Ranking minibinder variants against aspartate-semialdehyde dehydrogenase

The surface covered on this target, an aspartate-semialdehyde dehydrogenase from Alphaproteobacteria, consists of an exposed strand edge, the sheet face beside it and neighbouring loops with hydrophobic side chains. A 64-residue minibinder pairs its first strand with that edge and lays its second helix across the sheet and loops. All structures here are predicted, and every binding outcome is computed from them rather than measured.

Target sequence: MRHLATTAAAAAFLALAACGSEPEEEAPQDAAPAEEVAADTVRLNAEGLAVGDEAFLFNAGRSEVESALTRLLGEPARSATNRQCDAGPVDFVDYEGGLTVHFADGALVGWNWHLPYEGDAPLNEDVTVAGDVRLGQSRAEVEQREGYERIEDSTLGEEFRFGEVGGFIEADEVATLFAGTQCFLRGEEAAA

Starting binder: MRLRLRLELRPRGGEPEEYDYDFDSDDDEDIERLERFARRHIRGLPYEVRELLRLLFGAHARRR

Residues mentioned with numbers up to 64 are the binder's, and all higher numbers are the target's. Each mutant is made from the running best and compared with it.

L52Q changes a leucine in the second helix that rests against target L185. Computed binding goes up, and this mutant becomes the running best. The glutamine still touches L185, adds F184 and hydrogen-bonds to the backbone of C183. Its amide probably suits a loop that offers backbone polar groups among its greasy side chains.

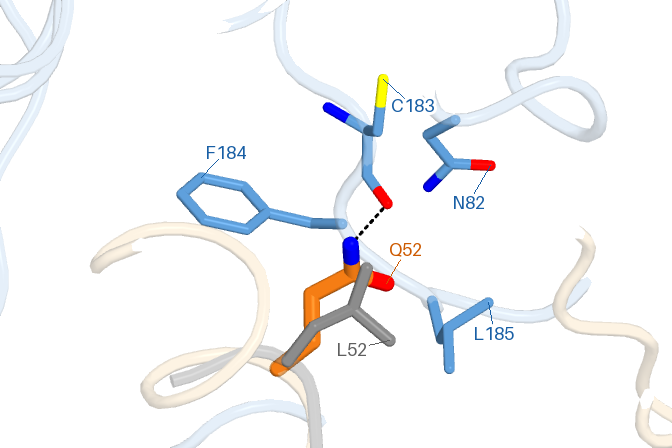
L52Q beside target N82, C183, F184 and L185, with the old side chain gray, the new one orange and target residues blue. In every panel, a dashed line is a polar contact in that particular model; the text goes by what most predictions agree on, which may be fewer bonds.

R10D/R50E reverses two charges. Loop residue R10 hydrogen-bonds to target S79, A80 and T81, while helix residue R50 lies against Y117 and forms a salt bridge with D120. The mutant is predicted to bind far worse and is dropped. It has no reliable docked position. Losing both sets of arginine contacts is a plausible cause, but the two effects cannot be separated.

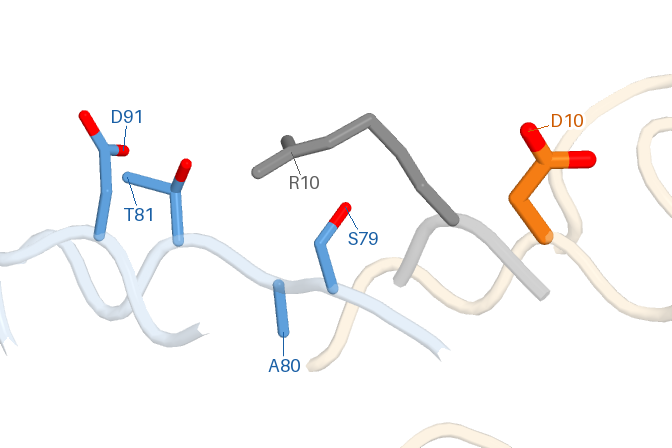
R10D laid onto the earlier design's pose, near target S79, A80, T81 and D91.

L55M alters a helix residue that touches target L156. Computed binding is about the same, so leucine stays. Methionine also reaches F168, while binder E51 loses a hydrogen bond to N112. Either hydrophobic side chain seems adequate here.

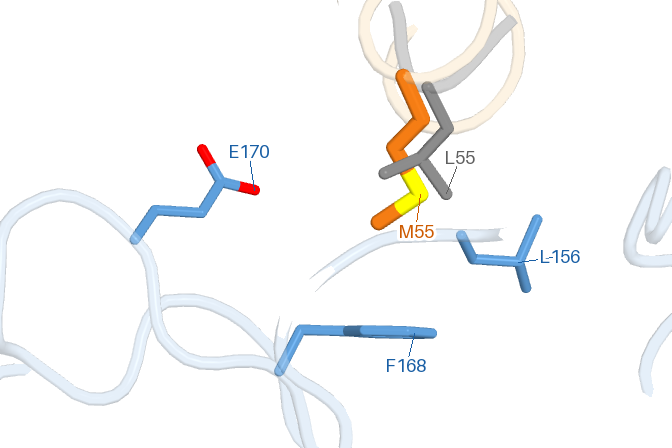
L55M with target L156, F168 and E170.

V49I enlarges a helix residue that has no consistent target contact. The mutant is predicted to bind better and is carried forward. Isoleucine reaches target F92, and neighbouring E48 gains contacts with T100 and N112, suggesting that the helix sits more snugly on the sheet.

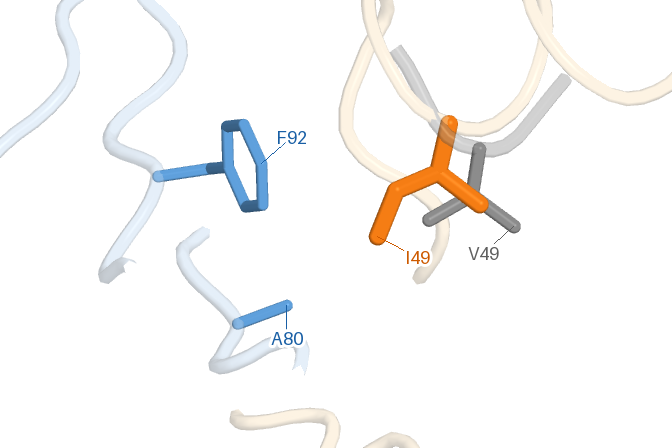
V49I with target A80 and F92.

R4V replaces a first-strand arginine that lies against target Q84. Computed binding goes down sharply, and R4 stays. The prediction cannot place this binder with confidence. The arginine's length or charge may matter, though its contact with Q84 hardly explains so large a loss.

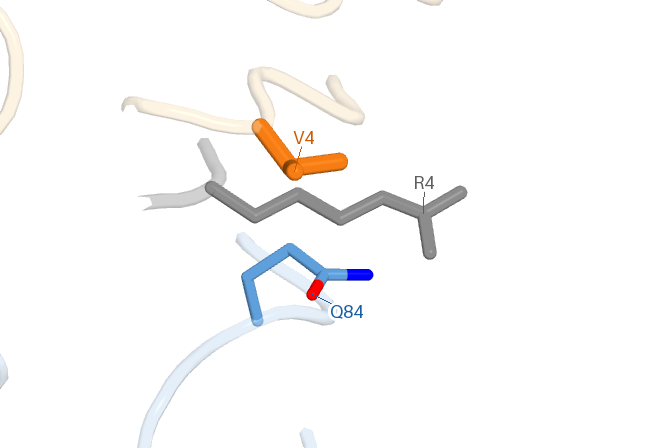
R4V with target Q84.

Q52L takes away the glutamine that bonds to the target's C183 backbone and touches F184 and L185. This reversion is predicted to bind worse and is discarded. Leucine contacts only L185, which supports the idea that the amide helps engage this loop.

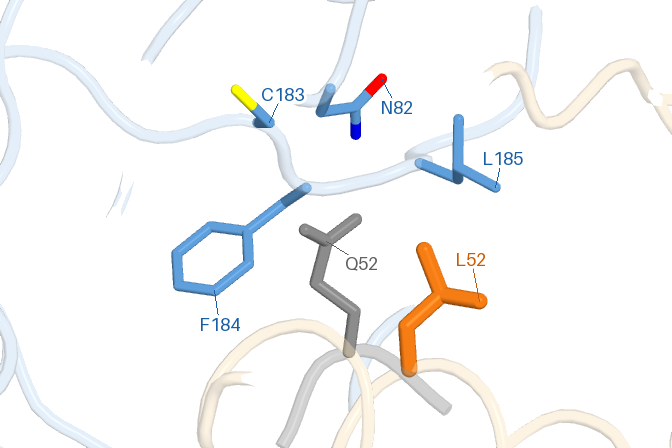
Q52L with target N82, C183, F184 and L185.

L9Y/L45D changes two leucines at the margin of the interface: strand residue L9 grazes target S79 and A80, and loop residue L45 grazes R78 and D94. Computed binding goes down steeply, and both leucines stay. No dependable complex emerges. Added bulk or a new charge might disturb the binder's own packing, but this pair does not show which replacement is responsible.

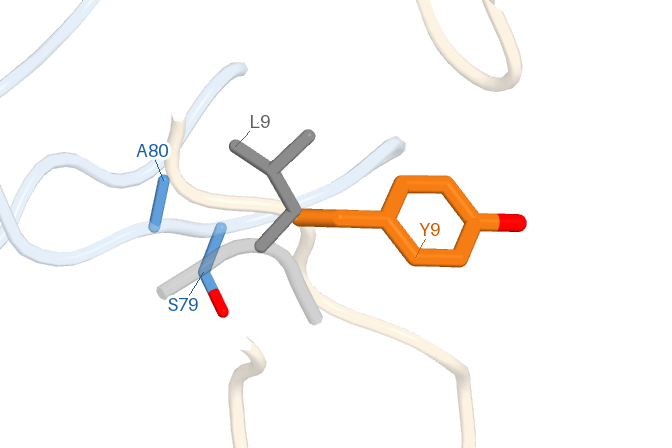
L9Y laid onto the earlier design's pose, near target S79 and A80.

E48W replaces a helix glutamate that touches target F92, T100, H102 and N112 and bonds to the C183 backbone. The mutant is predicted to bind worse and is set aside. Tryptophan keeps F92 and N112 and bonds to the Q182 backbone, but binder P46 and I49 both lose F92. The large ring probably displaces its neighbours from the sheet.

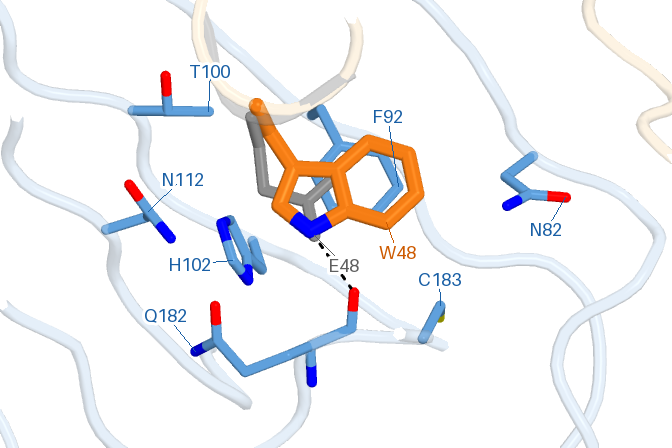
E48W with target N82, F92, T100, H102, N112, Q182 and C183.

L3R changes a first-strand leucine that only brushes target L185 and G187. Computed binding goes up, and R3 joins the running best. Arginine lies against L185 and hydrogen-bonds to the backbone of R186, so its long stem and polar tip likely both find a use on this loop.

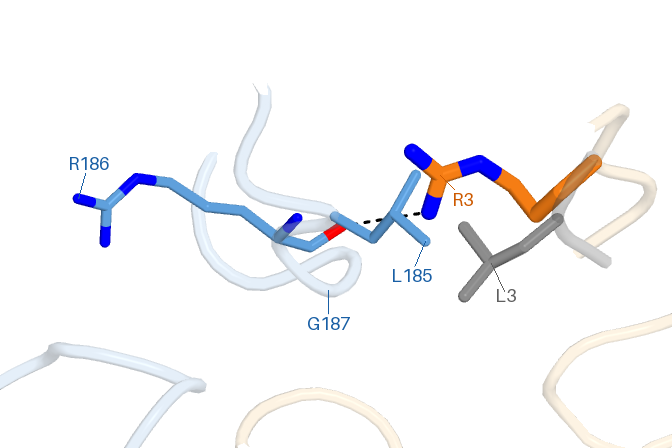
L3R with target L185, R186 and G187.

L7W enlarges a strand residue that sits against target N82. The mutant is predicted to bind far worse, so L7 remains. Tryptophan still touches N82, but binder R10 loses hydrogen bonds to S79 and the A80 backbone. The bulk appears to disturb the fit farther along the strand edge.

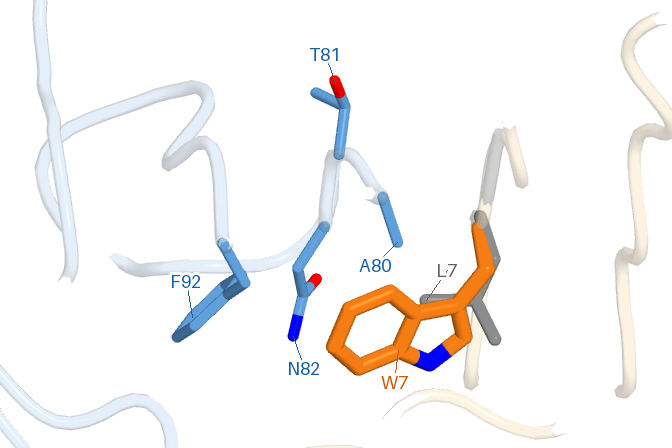
L7W with target A80, T81, N82 and F92.

Q52F/R62H alters two helix residues. In the running best's model, Q52 touches target C183, F184 and L185, and binder R62 bonds to the L156 backbone. Computed binding goes down, and neither replacement is kept. Phenylalanine touches only L185 and histidine makes no lasting contact, so either loss could contribute.

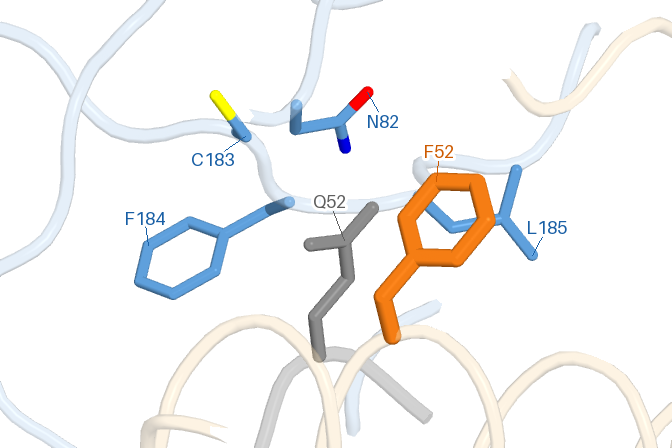
Q52F with target N82, C183, F184 and L185.

L9Y alone revisits the strand leucine that skims target S79 and A80. It is predicted to bind far worse and is rejected. Again the binder has no trustworthy placement, so tyrosine is enough to cause such a loss without L45D. The faint target contacts do not explain this, and an effect on the binder's fold is one possibility.

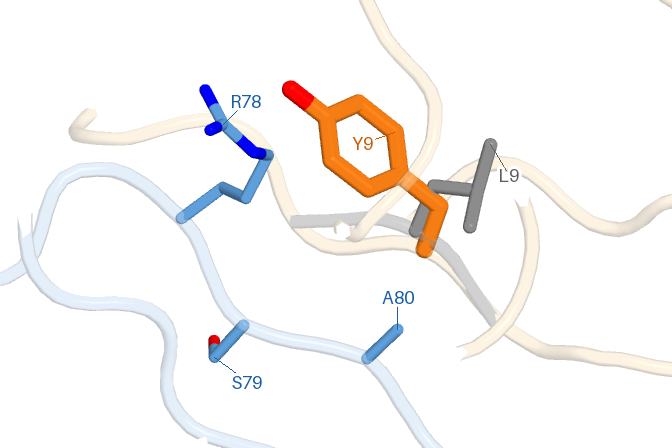
L9Y as a single replacement, laid onto the earlier design's pose near target R78, S79 and A80.

Y21F/E51L combines a second-strand position lacking steady target contact with a helix glutamate that bonds to target N112 and T176 and touches H114 and F184. Computed binding goes up, and both replacements are kept. F21 stays off the target, while L51 rests on H114, T176 and F184 and bonds through its backbone to Y117. Leucine may suit this partly aromatic patch better than a charge does, although a contribution from F21 cannot be excluded.

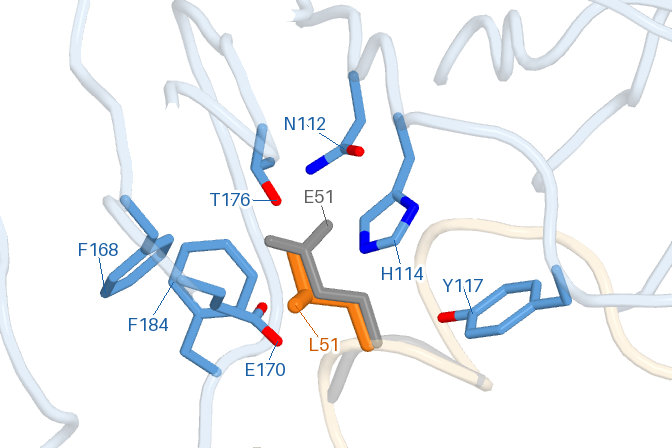
E51L with target N112, H114, Y117, F168, E170, T176 and F184.

Q52F alone replaces a glutamine that now bonds to target N82 and the C183 backbone and touches L185. Computed binding goes down a long way, and Q52 stays. Phenylalanine touches F184 and L185 but makes neither hydrogen bond. As with leucine, hydrophobic contact seems a poor substitute for the amide.

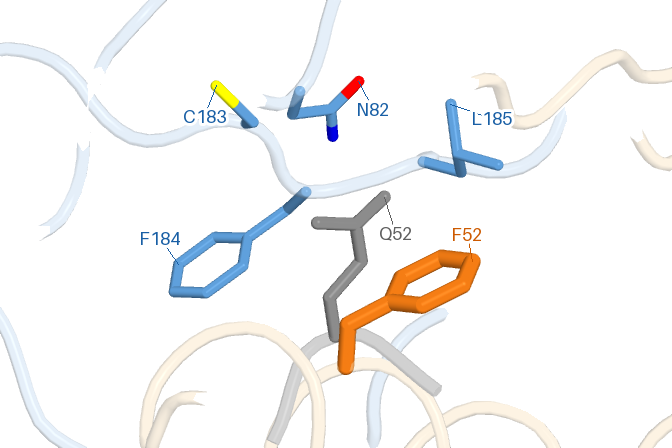
Q52F as a single replacement, with target N82, C183, F184 and L185.

G44E/E48A changes a first-helix glycine that grazes target R78 and S79, along with the glutamate that covers F92, T100, H102 and N112 and bonds to the C183 backbone. The pair is predicted to bind better and becomes the running best. E44 only brushes R78, and A48 retains F92, T100 and N112. Binder Y47 gains a hydrogen bond to R78, and Q52 gains one to the Q182 backbone. A small residue at 48 may let the helix settle, consistent with the tryptophan result, but neither replacement is tested alone.

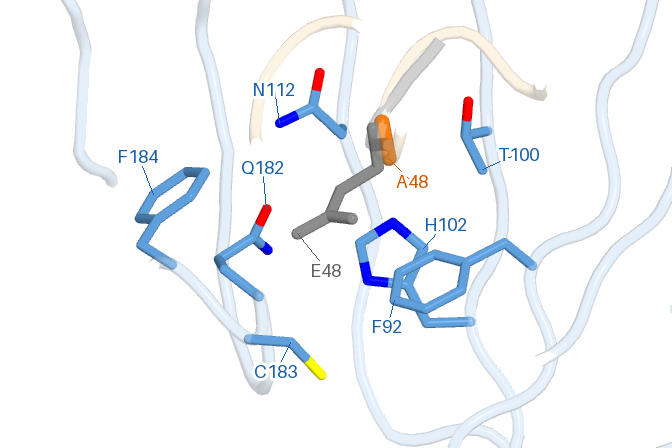
E48A with target F92, T100, H102, N112, Q182, C183 and F184.

I49V shortens the helix isoleucine, which now touches target A80 and F92. Computed binding is essentially unchanged, and I49 is retained. Valine loses A80 but reaches F92 in this background, which may be why the extra carbon matters less than before.

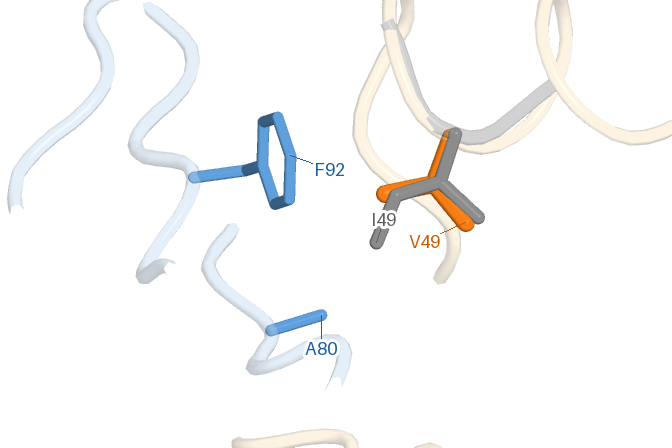
I49V with target A80 and F92.

L56Y replaces a helix leucine resting on target L185. The mutant is predicted to bind worse and is not kept. Tyrosine still touches L185, but binder R3 loses that contact and P46 loses R78. Crowding is possible, though R3 also loses L185 in I49V without penalty, so the contacts give no clear explanation.

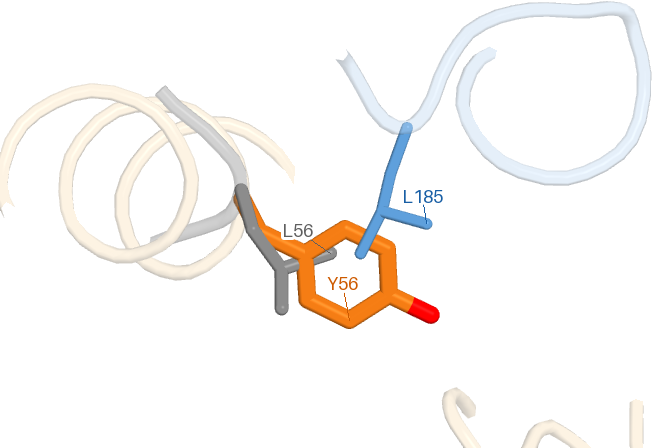
L56Y with target L185.

The best design overall carries L3R/Y21F/G44E/E48A/V49I/E51L/L52Q. It is predicted to bind far better than the start, with a confidently modelled interface.

Final binder: MRRRLRLELRPRGGEPEEYDFDFDSDDDEDIERLERFARRHIRELPYAIRLQLRLLFGAHARRR

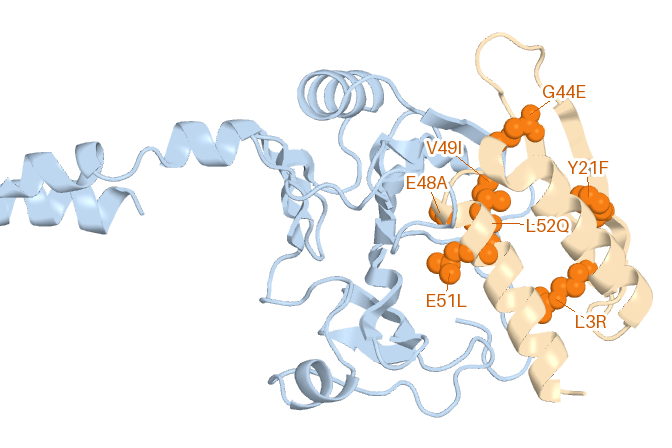
The whole final complex, with the target pale blue, the binder pale orange and side chains that differ from the start as orange spheres.

Along the target's edge from S79 to R83, the predictions favor backbone pairing through binder positions 6, 8 and 10, with arginines retained at 4 and 10 and leucines at 7 and 9. At the target loop from Q182 to R186, they favor side chains that can both pack and hydrogen-bond to backbone: arginine at 3 and especially glutamine at 52.

On the sheet face, the favored helix has a small residue at 48, a branched hydrophobic one at 49 against F92, leucine at 51 against T176 and F184, and leucine or methionine at 55 against L156. The choices at 48 and 51 rest partly or wholly on paired replacements. Binder Y47 adds packing and hydrogen bonds, while R50 and R54 form salt bridges with target D120 and E170. The predictions argue against large aromatic rings at 7, 9, 48, 52 and 56, valine at 4, leucine at 52, and making 10 and 50 acidic together.